A nanobody against a MarR family regulator from Raineyella

The target was a DNA-binding transcriptional regulator of the MarR family from Raineyella, and the site was a mostly helical surface of mixed nonpolar and charged residues.

Target sequence: MIEQQSRPIGYWAKHLDTLINRAFEQALQDDDVTRRQWQVLSTLSWGGRSAESLHETLDAFRCDEGDSLDAAIKALEQRGWLVARDGILALTTAGETACEDLRQDVDKVRADMSRGISPEDFRIAVDTLQAMCDNLSPAHKD

Starting nanobody sequence: DVQLQESGGGLVQAGGSLRLSCAASGSSLNIYAVGWWRQAPGKEREFVARIEIFGPEDLADSVKGRFTISIDSAENTLALQMNRLKPEDTAVYYCFARGTREYWGQGTQVTVSS

Here is the predicted structure of the unmutated complex.
């Protein structure tokens, strides 16, 4: 009874999600990159695309803090991280490097979260949470 | 480590449909993006579709409106529904996962004939 018995699993799931999101947002701030700028970098790391395509993808995404998408694109271009050629936006070599560096900073959040936790225990926790989500998600059967 | 195995490829006539599946075995530790790439003979591997845990669901312009990407959590599989297939969609399709490391499936052949 001394351990976590006074709090249900839903409390821990919500609290952990909040802490992960906060740590992720802080990692982007420490690198002087807005969340909008990260969304653009991450999307273009999968390949170049038109500005129209980028808008279609990212305007549907619910995160809306920070600069407009056009402002983020312009800021990244000014930093030399993306270029526009014939209507296609693509990362430069510097942009690919910056994206990889930012990804490493986000990965530190995961490393910190798993510190002192064996890989097997972490995998079991993830699999268990996924199974609970599946049990409560009859709509995904469609 | 994660191992990825594709299935569902094959031969189909233009205008037809196929559904690719990718089963994951092993630990899913630190996986935050999953998706599909394809490679036609003599060409570079190109992006098809992705789902990111902290980001968007996204498809390449060449397949938007025709392909749909989804995750079946109950079966722990990633799916790619391909409709209105064209000869240009002929390629080996690779399942892909990104986390601490990148994981690739072996690929499955999709051939679209006229």
């Amino acid at each position: 009874m001394i351990e976590q018995q006074s709090r249900p699993i839903g409390y821990w799931a919500k609290h952990l999600d909040t802490l992960i999101n906060r740590a992720f947002e802080q990692a982007l701030q420490d690198d002087d990159v807005t969340r909008r700028q990260w969304q653009v970098l991450s999307t273009l790391s999968w390949g170049g695309r038109s500005a129209e395509s980028l808008h279609e993808t990212l305007d549907a995404f619910r995160c809306d803090e920070g600069d407009s998408l056009d402002a983020a694109i312009k800021a990244l271009e000014q930093r030399g991280w993306l270029v526009a050629r014939d209507g296609i936006l693509a990362l430069t070599t510097a942009g690919e490097t910056a994206c990889e560096d930012l990804r490493q900073d986000v990965d530190k959040v995961r490393a910190d979260m798993s510190r002192g936790i064996s890989p097997e225990d972490f995998r079991i926790a993830v699999d268990t949470l996924q199974a609970m989500c599946d049990n409560l998600s009859p709509a995904h059967k469609d | 480590d994660v191992q990825l195995q594709e299935s569902g490829g094959g031969l189909v006539q233009a205008g037809g449909s196929l559904r690719l599946s990718c089963a994951a075995s092993g630990s899913s530790l630190n996986i935050y993006a999953v998706g599909w790439w394809r490679q036609a003979p003599g060409k570079e591997r190109e992006f098809v579709a992705r789902i990111e845990i902290f980001g968007p669901e996204d498809l390449a312009d060449s397949v938007k409106g025709r392909f749909t990407i989804s995750i079946d959590s109950a079966e722990n599989t990633l799916a790619l529904q391909m409709n209105r297939l064209k000869p240009e969609d002929t390629a080996v399709y690779y399942c892909f996962a990104r986390g601490t490391r990148e994981y690739w499936g072996q690929g499955t052949q999709v051939t679209v004939s006229s």

All structures, and the effect of every mutation, were inferred from computed predictions rather than measured. Residues are numbered sequentially along each chain, not by an antibody scheme.

In the starting model, the binder's Ala33, Trp37, Phe47, Arg50 and Phe96 surrounded target Trp46. Binder Arg50 also hydrogen-bonded to target Thr43, and binder Glu52 to target Ser42 and Trp46. Elsewhere, CDR2 reached the target's Ile20, Arg49 and Thr57, while CDR1 lay against its Arg103, Asp107 and Arg110. Each step mutated the parent sequence, meaning the best binder so far, and was compared with it.

Step 1 changed Tyr32 to Arg in CDR1 and Gly99 to Pro in CDR3, and the variant was predicted to bind worse. Tyr32 had hydrogen-bonded to target Arg103 and rested against Asp107 and Arg110, while Gly99 only grazed Asp107. The variant could not be placed reliably. A positive charge near two target arginines or a stiffened CDR3 could each have been responsible.

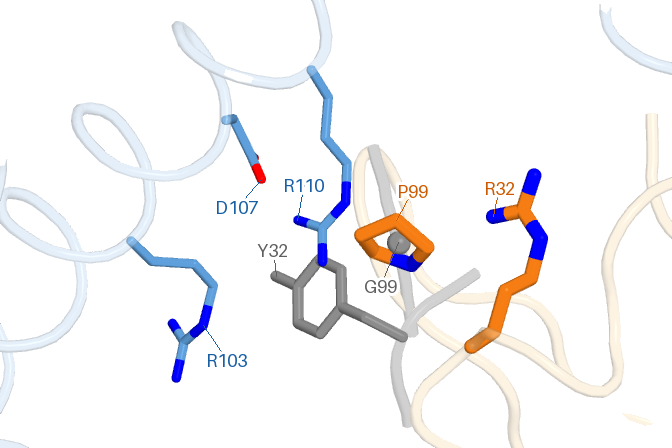
Tyr32 to Arg and Gly99 to Pro laid onto the parent's pose, with old side chains gray, new ones orange, and target Arg103, Asp107 and Arg110 blue. Here and below, any dashes link polar atoms that lie close in one sampled model; a bond that most other predictions lack is treated as absent in the text.

In step 2, Phe54 to Leu in CDR2 ranked about the same as the parent sequence, which was retained. The phenylalanine had touched target Ile20, whereas the leucine met target Met113. One nonpolar contact apparently stood in for another.

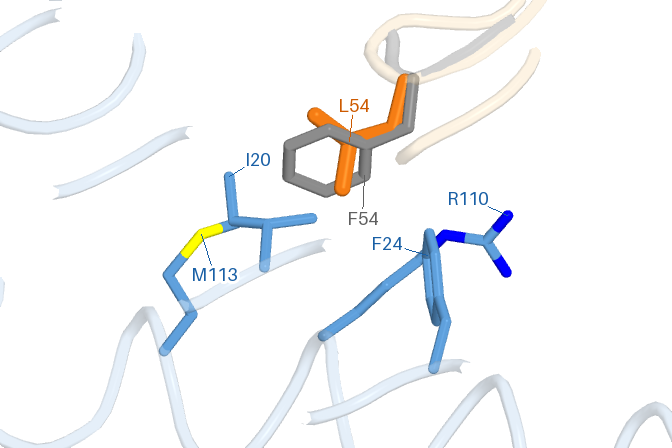
Phe54 to Leu, with the old binder laid onto the new pose, among target Ile20, Phe24, Arg110 and Met113.

Step 3, Asp58 to Met in CDR2, was predicted to weaken binding greatly. The aspartate had formed a salt bridge with target Arg49 and a hydrogen bond with target Thr57. Methionine has no charge to offer an arginine, and the lack of a dependable pose suggested that these polar contacts helped position the binder.

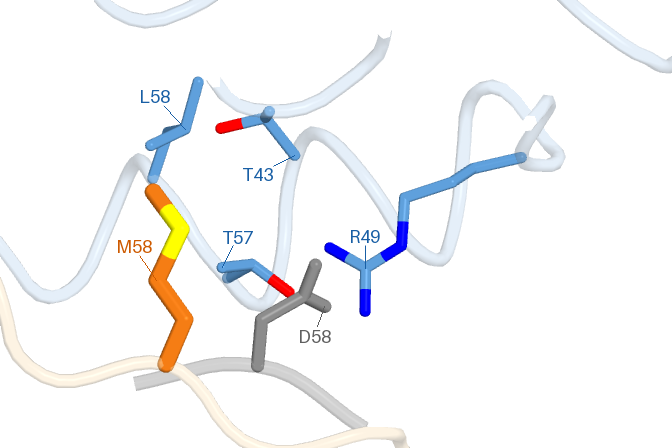
Asp58 to Met beside target Thr43, Arg49, Thr57 and Leu58.

Step 4 combined Leu29 to Ser in CDR1 with Gly55 to Pro in CDR2 and ranked far lower. Leu29 had made no consistent target contact, and Gly55 only brushed target Phe61, so lost contacts did not explain the result or the uncertain pose. Proline may have distorted CDR2, or the leucine may have supported CDR1.

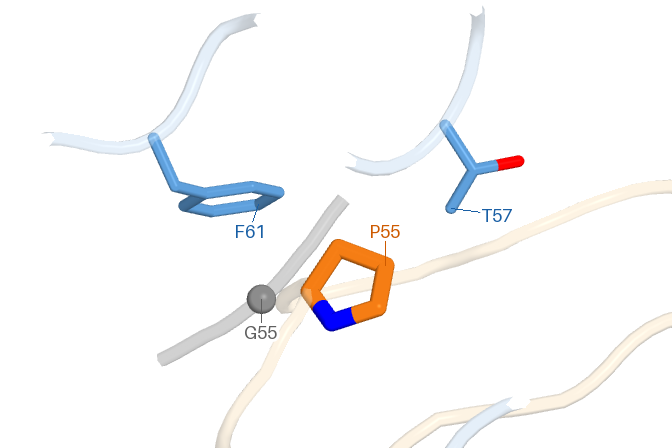
Gly55 to Pro near target Thr57 and Phe61.

With Ser27 to Asp in CDR1 and Pro56 to Gln in CDR2, step 5 was far inferior by the score. Ser27 had no regular partner on the target, but Pro56 had leaned on target Thr57. No reliable pose emerged. Losing a ring that both touched the target and restrained the loop was a plausible cause, although the mutations were not separated.

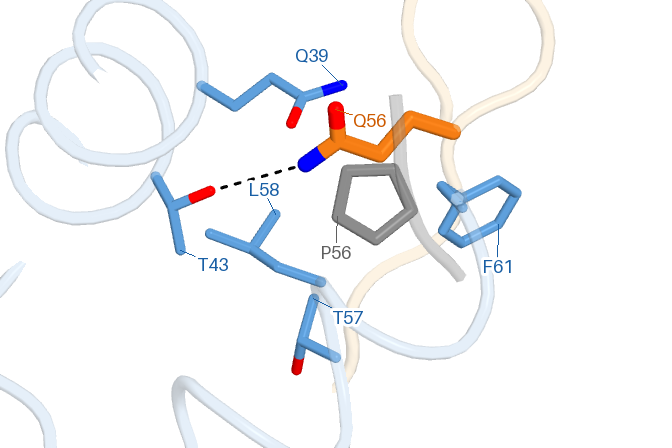
Pro56 to Gln with target Gln39, Thr43, Thr57, Leu58 and Phe61.

Step 6 changed Asn30 to Leu and Ile31 to Met, both in CDR1, and the design was predicted to bind better. Asn30 had scarcely reached target Arg110, and Ile31 had held no steady contact. Now Leu30 sat against target Val126, and Met31 lay along target Arg110 and Phe122. Binder Phe54 also gained target Val109, while packing fell away between binder Tyr32 and target Arg103 and between binder Ala33 and target Trp46. The pair probably helped by covering nonpolar helix surface that CDR1 had left unused. Both mutations entered the parent sequence.

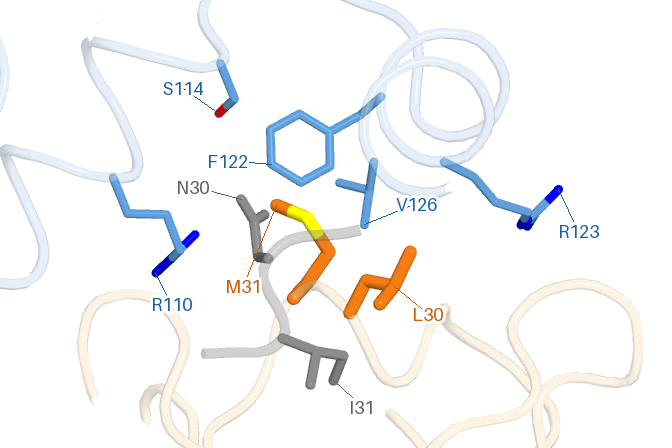
Asn30 to Leu and Ile31 to Met with target Arg110, Ser114, Phe122, Arg123 and Val126.

Step 7, Asp58 to Glu, was predicted to strengthen binding. Glutamate kept the salt bridge to target Arg49 and the hydrogen bond to target Thr57. That arginine now also touched binder Phe47 and was no longer close to the like charge of binder Lys64. The longer acid may have held it in a more favorable position. Glu58 was carried forward.

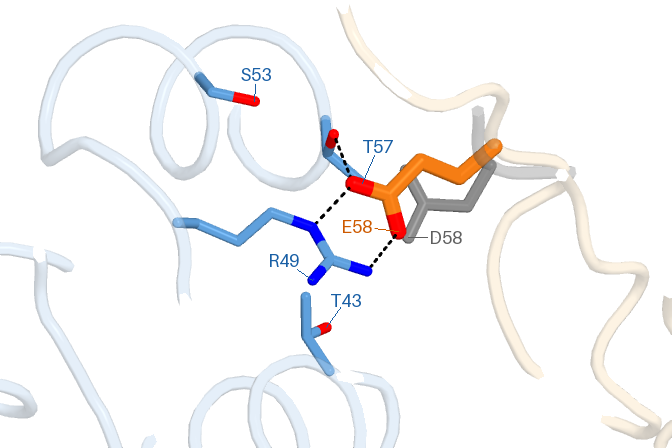
Asp58 to Glu beside target Thr43, Arg49, Ser53 and Thr57.

Step 8 paired Met31 to Ile with Thr100 to Arg in CDR3 and ranked far lower. Met31 had contacted target Arg110, Ser114 and Phe122, with a backbone hydrogen bond to Arg110, while Thr100 had only skimmed target Asp107. The variant had no trustworthy placement. Branched isoleucine may have lacked methionine's reach, but the added arginine could also have contributed.

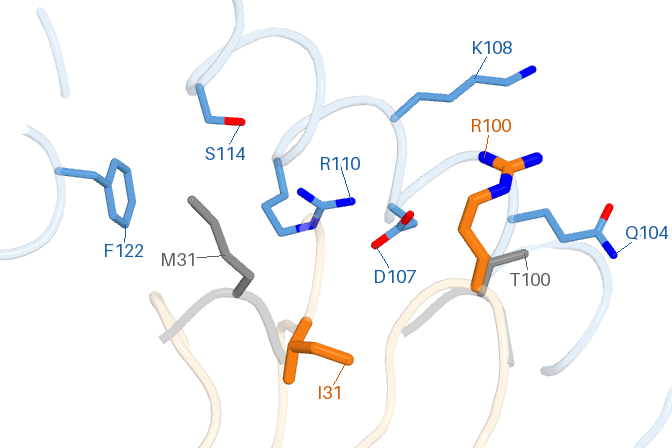
Met31 to Ile and Thr100 to Arg laid onto the parent's pose, near target Asp107, Lys108, Arg110, Ser114 and Phe122.

In step 9, Gly35 to Lys in CDR1 gave a design predicted to bind far worse. The glycine had just touched target Trp46, amid the binder residues enclosing that ring. A long, charged side chain probably crowded this space, which would explain why the binder no longer settled into a clear pose.

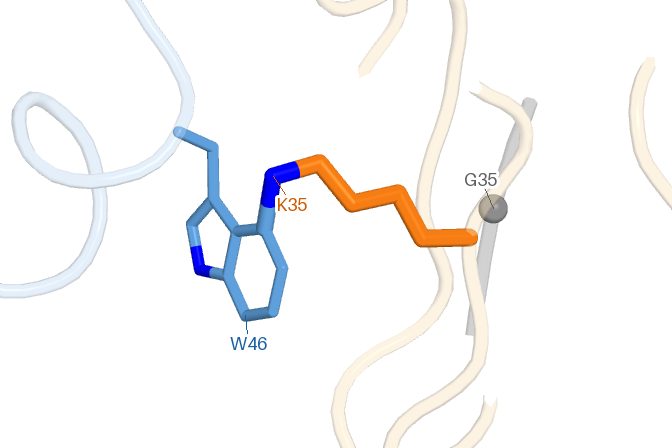
Gly35 to Lys next to target Trp46.

Met31 to Thr and Ala33 to Ile, made together in step 10, were far inferior by the score, and the pose was again uncertain. Threonine was likely too short to replace methionine against target Arg110, Ser114 and Phe122. Ala33 had sat at the edge of target Trp46, where isoleucine may have been too bulky. Either change could have caused the drop.

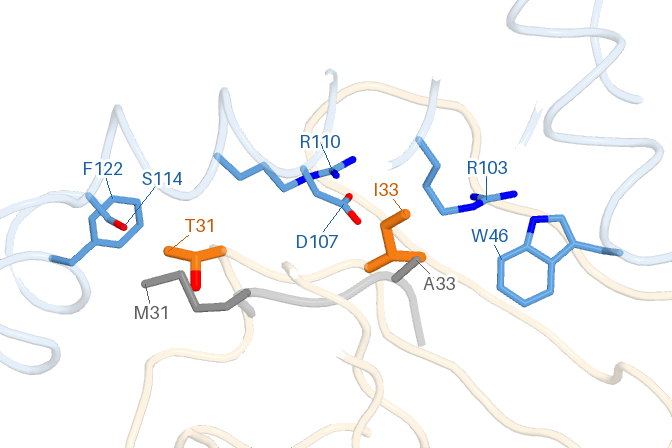
Met31 to Thr and Ala33 to Ile with target Trp46, Arg110, Ser114 and Phe122.

Step 11 changed Gly55 to Ser and Glu58 to Leu and was predicted to weaken binding sharply. Serine, like glycine, only brushed target Phe61. Leu58 fitted against target Thr43, Trp46, Arg49 and Thr57 but made neither of the acid's polar bonds. Target Arg49 left binder Phe47 and bonded instead to binder Asp61 and the backbone of Leu59, and binder Arg50 lost its hold on target Thr43. The new contacts evidently did not compensate, though each mutation's share was unclear.

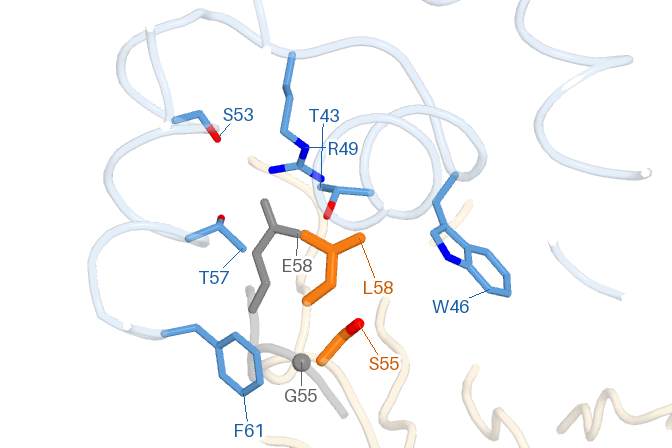
Glu58 to Leu and Gly55 to Ser with target Thr43, Trp46, Arg49, Thr57 and Phe61.

Step 12, Glu52 to Ile in CDR2 with Arg98 to Asp in CDR3, ranked far lower. Glu52 had hydrogen-bonded to target Ser42 and Trp46, which an isoleucine side chain cannot do. Arg98 had hydrogen-bonded to target Ser45 and lain against target Arg103 despite their like charges. The variant found no convincing pose, so any relief of that repulsion appeared to be outweighed.

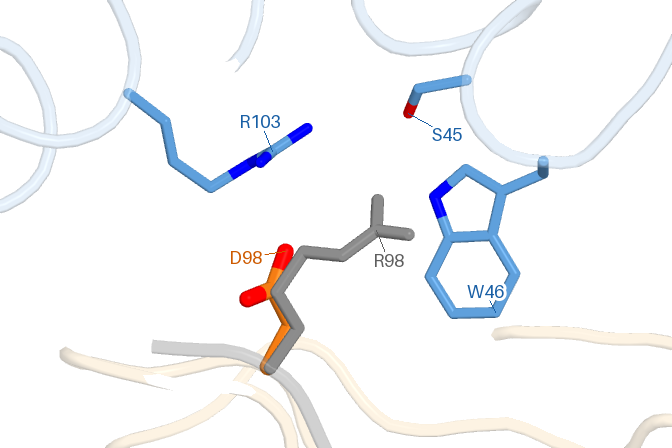
Arg98 to Asp laid onto the parent's pose, near target Ser45, Trp46 and Arg103.

Step 13 brought together Phe54 to Leu and Glu58 to Asp, and the variant was predicted to bind worse. In this parent, Phe54 nestled among target Ile20, Phe24, Val109, Arg110 and Met113, and leucine kept all but Ile20. Asp58 preserved the polar bonds, but binder Phe47 lost target Arg49. Steps 2 and 7 pointed to the shorter acid as the likelier cause, although the ring may have mattered more in this background.

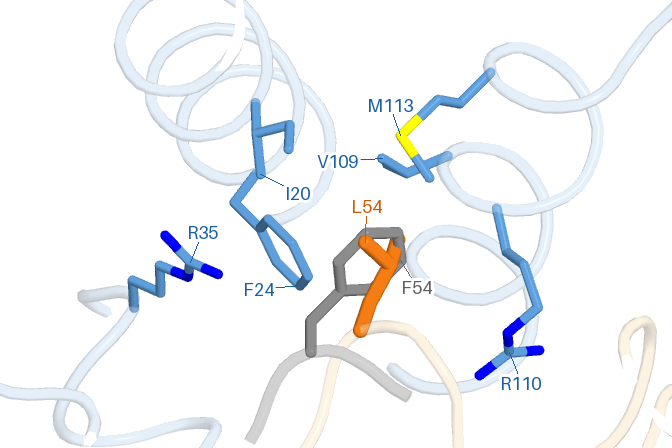
Phe54 to Leu among target Ile20, Phe24, Val109, Arg110 and Met113.

In step 14, Gly55 to Ser alone was far inferior by the score. The faint contact with target Phe61 disappeared. Binder Met31 lost its packing with target Phe122, binder Arg50 with target Thr43, and binder Phe54 with target Met113, though it gained Val106. Such scattered changes suggested that glycine allowed a loop shape on which the wider fit depended. They also meant that the drop in step 11 could not be assigned to Leu58.

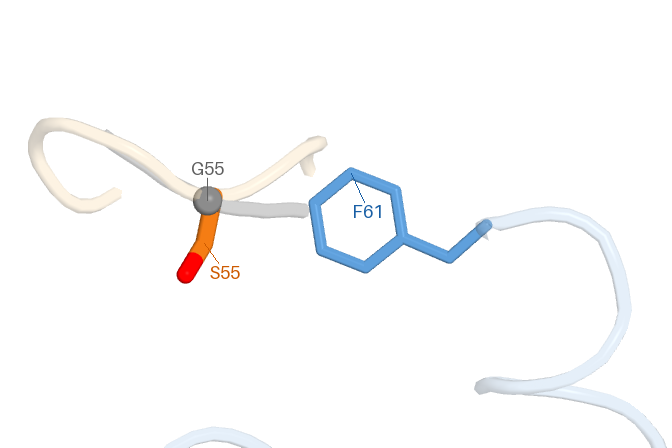
Gly55 to Ser near target Phe61.

Step 15, Phe54 to Gln, ranked lower. Of the ring's partners on the target, glutamine retained only Phe24, and a new contact between binder Pro56 and target Leu58 did not make up the difference. Since leucine had been tolerated in step 2, this patch seemed to call for nonpolar bulk more than for an aromatic ring as such.

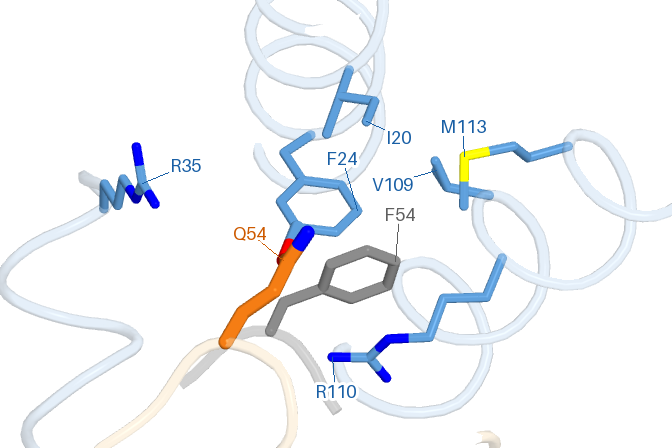
Phe54 to Gln among target Ile20, Phe24, Val109, Arg110 and Met113.

Step 16 changed Ile53 to Tyr in CDR2 and Arg98 to Glu, and binding was predicted to be much weaker. Locally both looked reasonable: tyrosine added target Met113 to isoleucine's contact with Arg110, and Glu98 formed a salt bridge with target Arg103. However, the hydrogen bond from position 98 to target Ser45 was gone, and binder Arg50 came away from target Thr43. Those losses, or a poorly accommodated tyrosine hydroxyl, may have outweighed the gains.

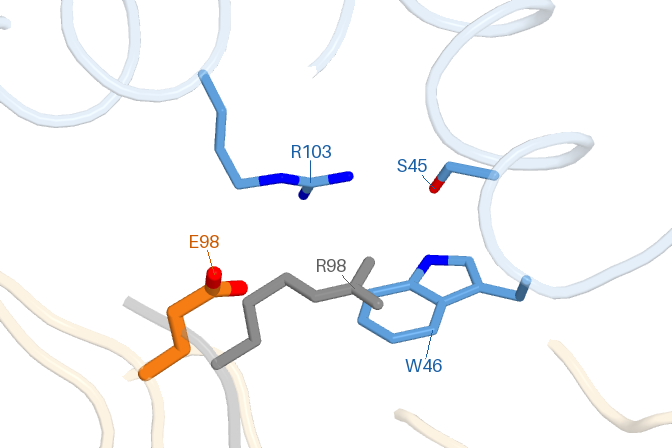
Arg98 to Glu beside target Ser45, Trp46 and Arg103.

Step 17 combined Ala33 to Asp with Ile53 to Phe, and the design was predicted to bind far better. Phe53 kept target Arg110 and extended to Met113 and Phe122, while Asp33, like alanine, hardly touched target Trp46. Binder Pro56 gained target Leu58, and binder Arg98 gained target Trp46. The added aromatic packing was the more visible explanation, but an effect of the new negative charge could not be excluded. Both mutations were kept.

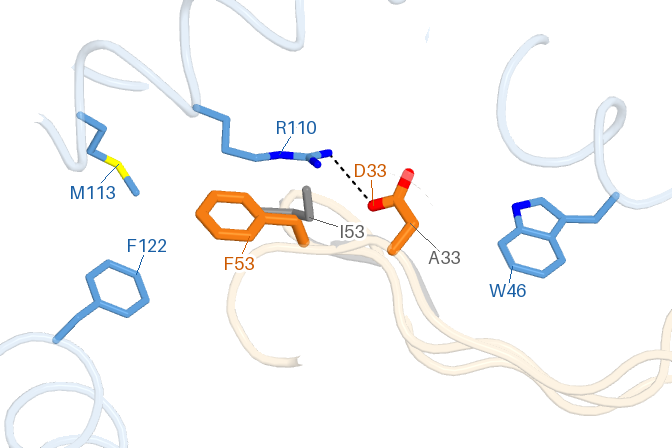
Ile53 to Phe and Ala33 to Asp with target Trp46, Arg110, Met113 and Phe122.

That design was the best overall, carrying Asn30 to Leu, Ile31 to Met, Ala33 to Asp, Ile53 to Phe and Asp58 to Glu. It ranked far higher than the start, and its interface was predicted with confidence.

Final sequence: DVQLQESGGGLVQAGGSLRLSCAASGSSLLMYDVGWWRQAPGKEREFVARIEFFGPEELADSVKGRFTISIDSAENTLALQMNRLKPEDTAVYYCFARGTREYWGQGTQVTVSS

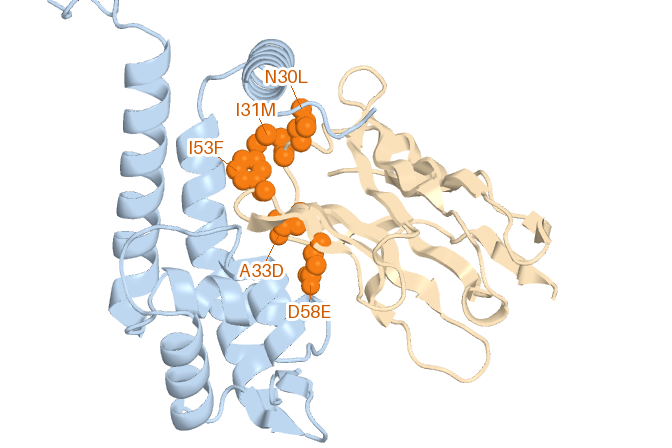
The whole final complex, with the target pale blue, the binder pale orange and the side chains that differ from the start as orange spheres.

Against this target, the predictions favored large nonpolar side chains at binder positions 30, 31, 53 and 54. Leu30, Met31 and Phe53 together covered the target's Arg110, Met113, Phe122 and Val126, and Phe54 filled the patch around its Ile20, Phe24 and Val109. They also favored an acid at binder position 58, preferably glutamate, facing target Arg49 and Thr57. The best design kept binder Trp37, Phe47, Arg50 and Phe96 around target Trp46, along with hydrogen bonds from binder Arg50, Glu52 and Arg98 to target Thr43, Ser42 and Ser45 respectively, though none of these residues was tested alone.

The predictions disfavored replacing binder Gly35 with lysine or Gly55 with even serine, removing the charge at 58, and making 54 polar. On the weaker evidence of paired mutations, they also disfavored shortening Met31, replacing Tyr32 or Pro56, and putting an acid at 98, even when it formed a salt bridge.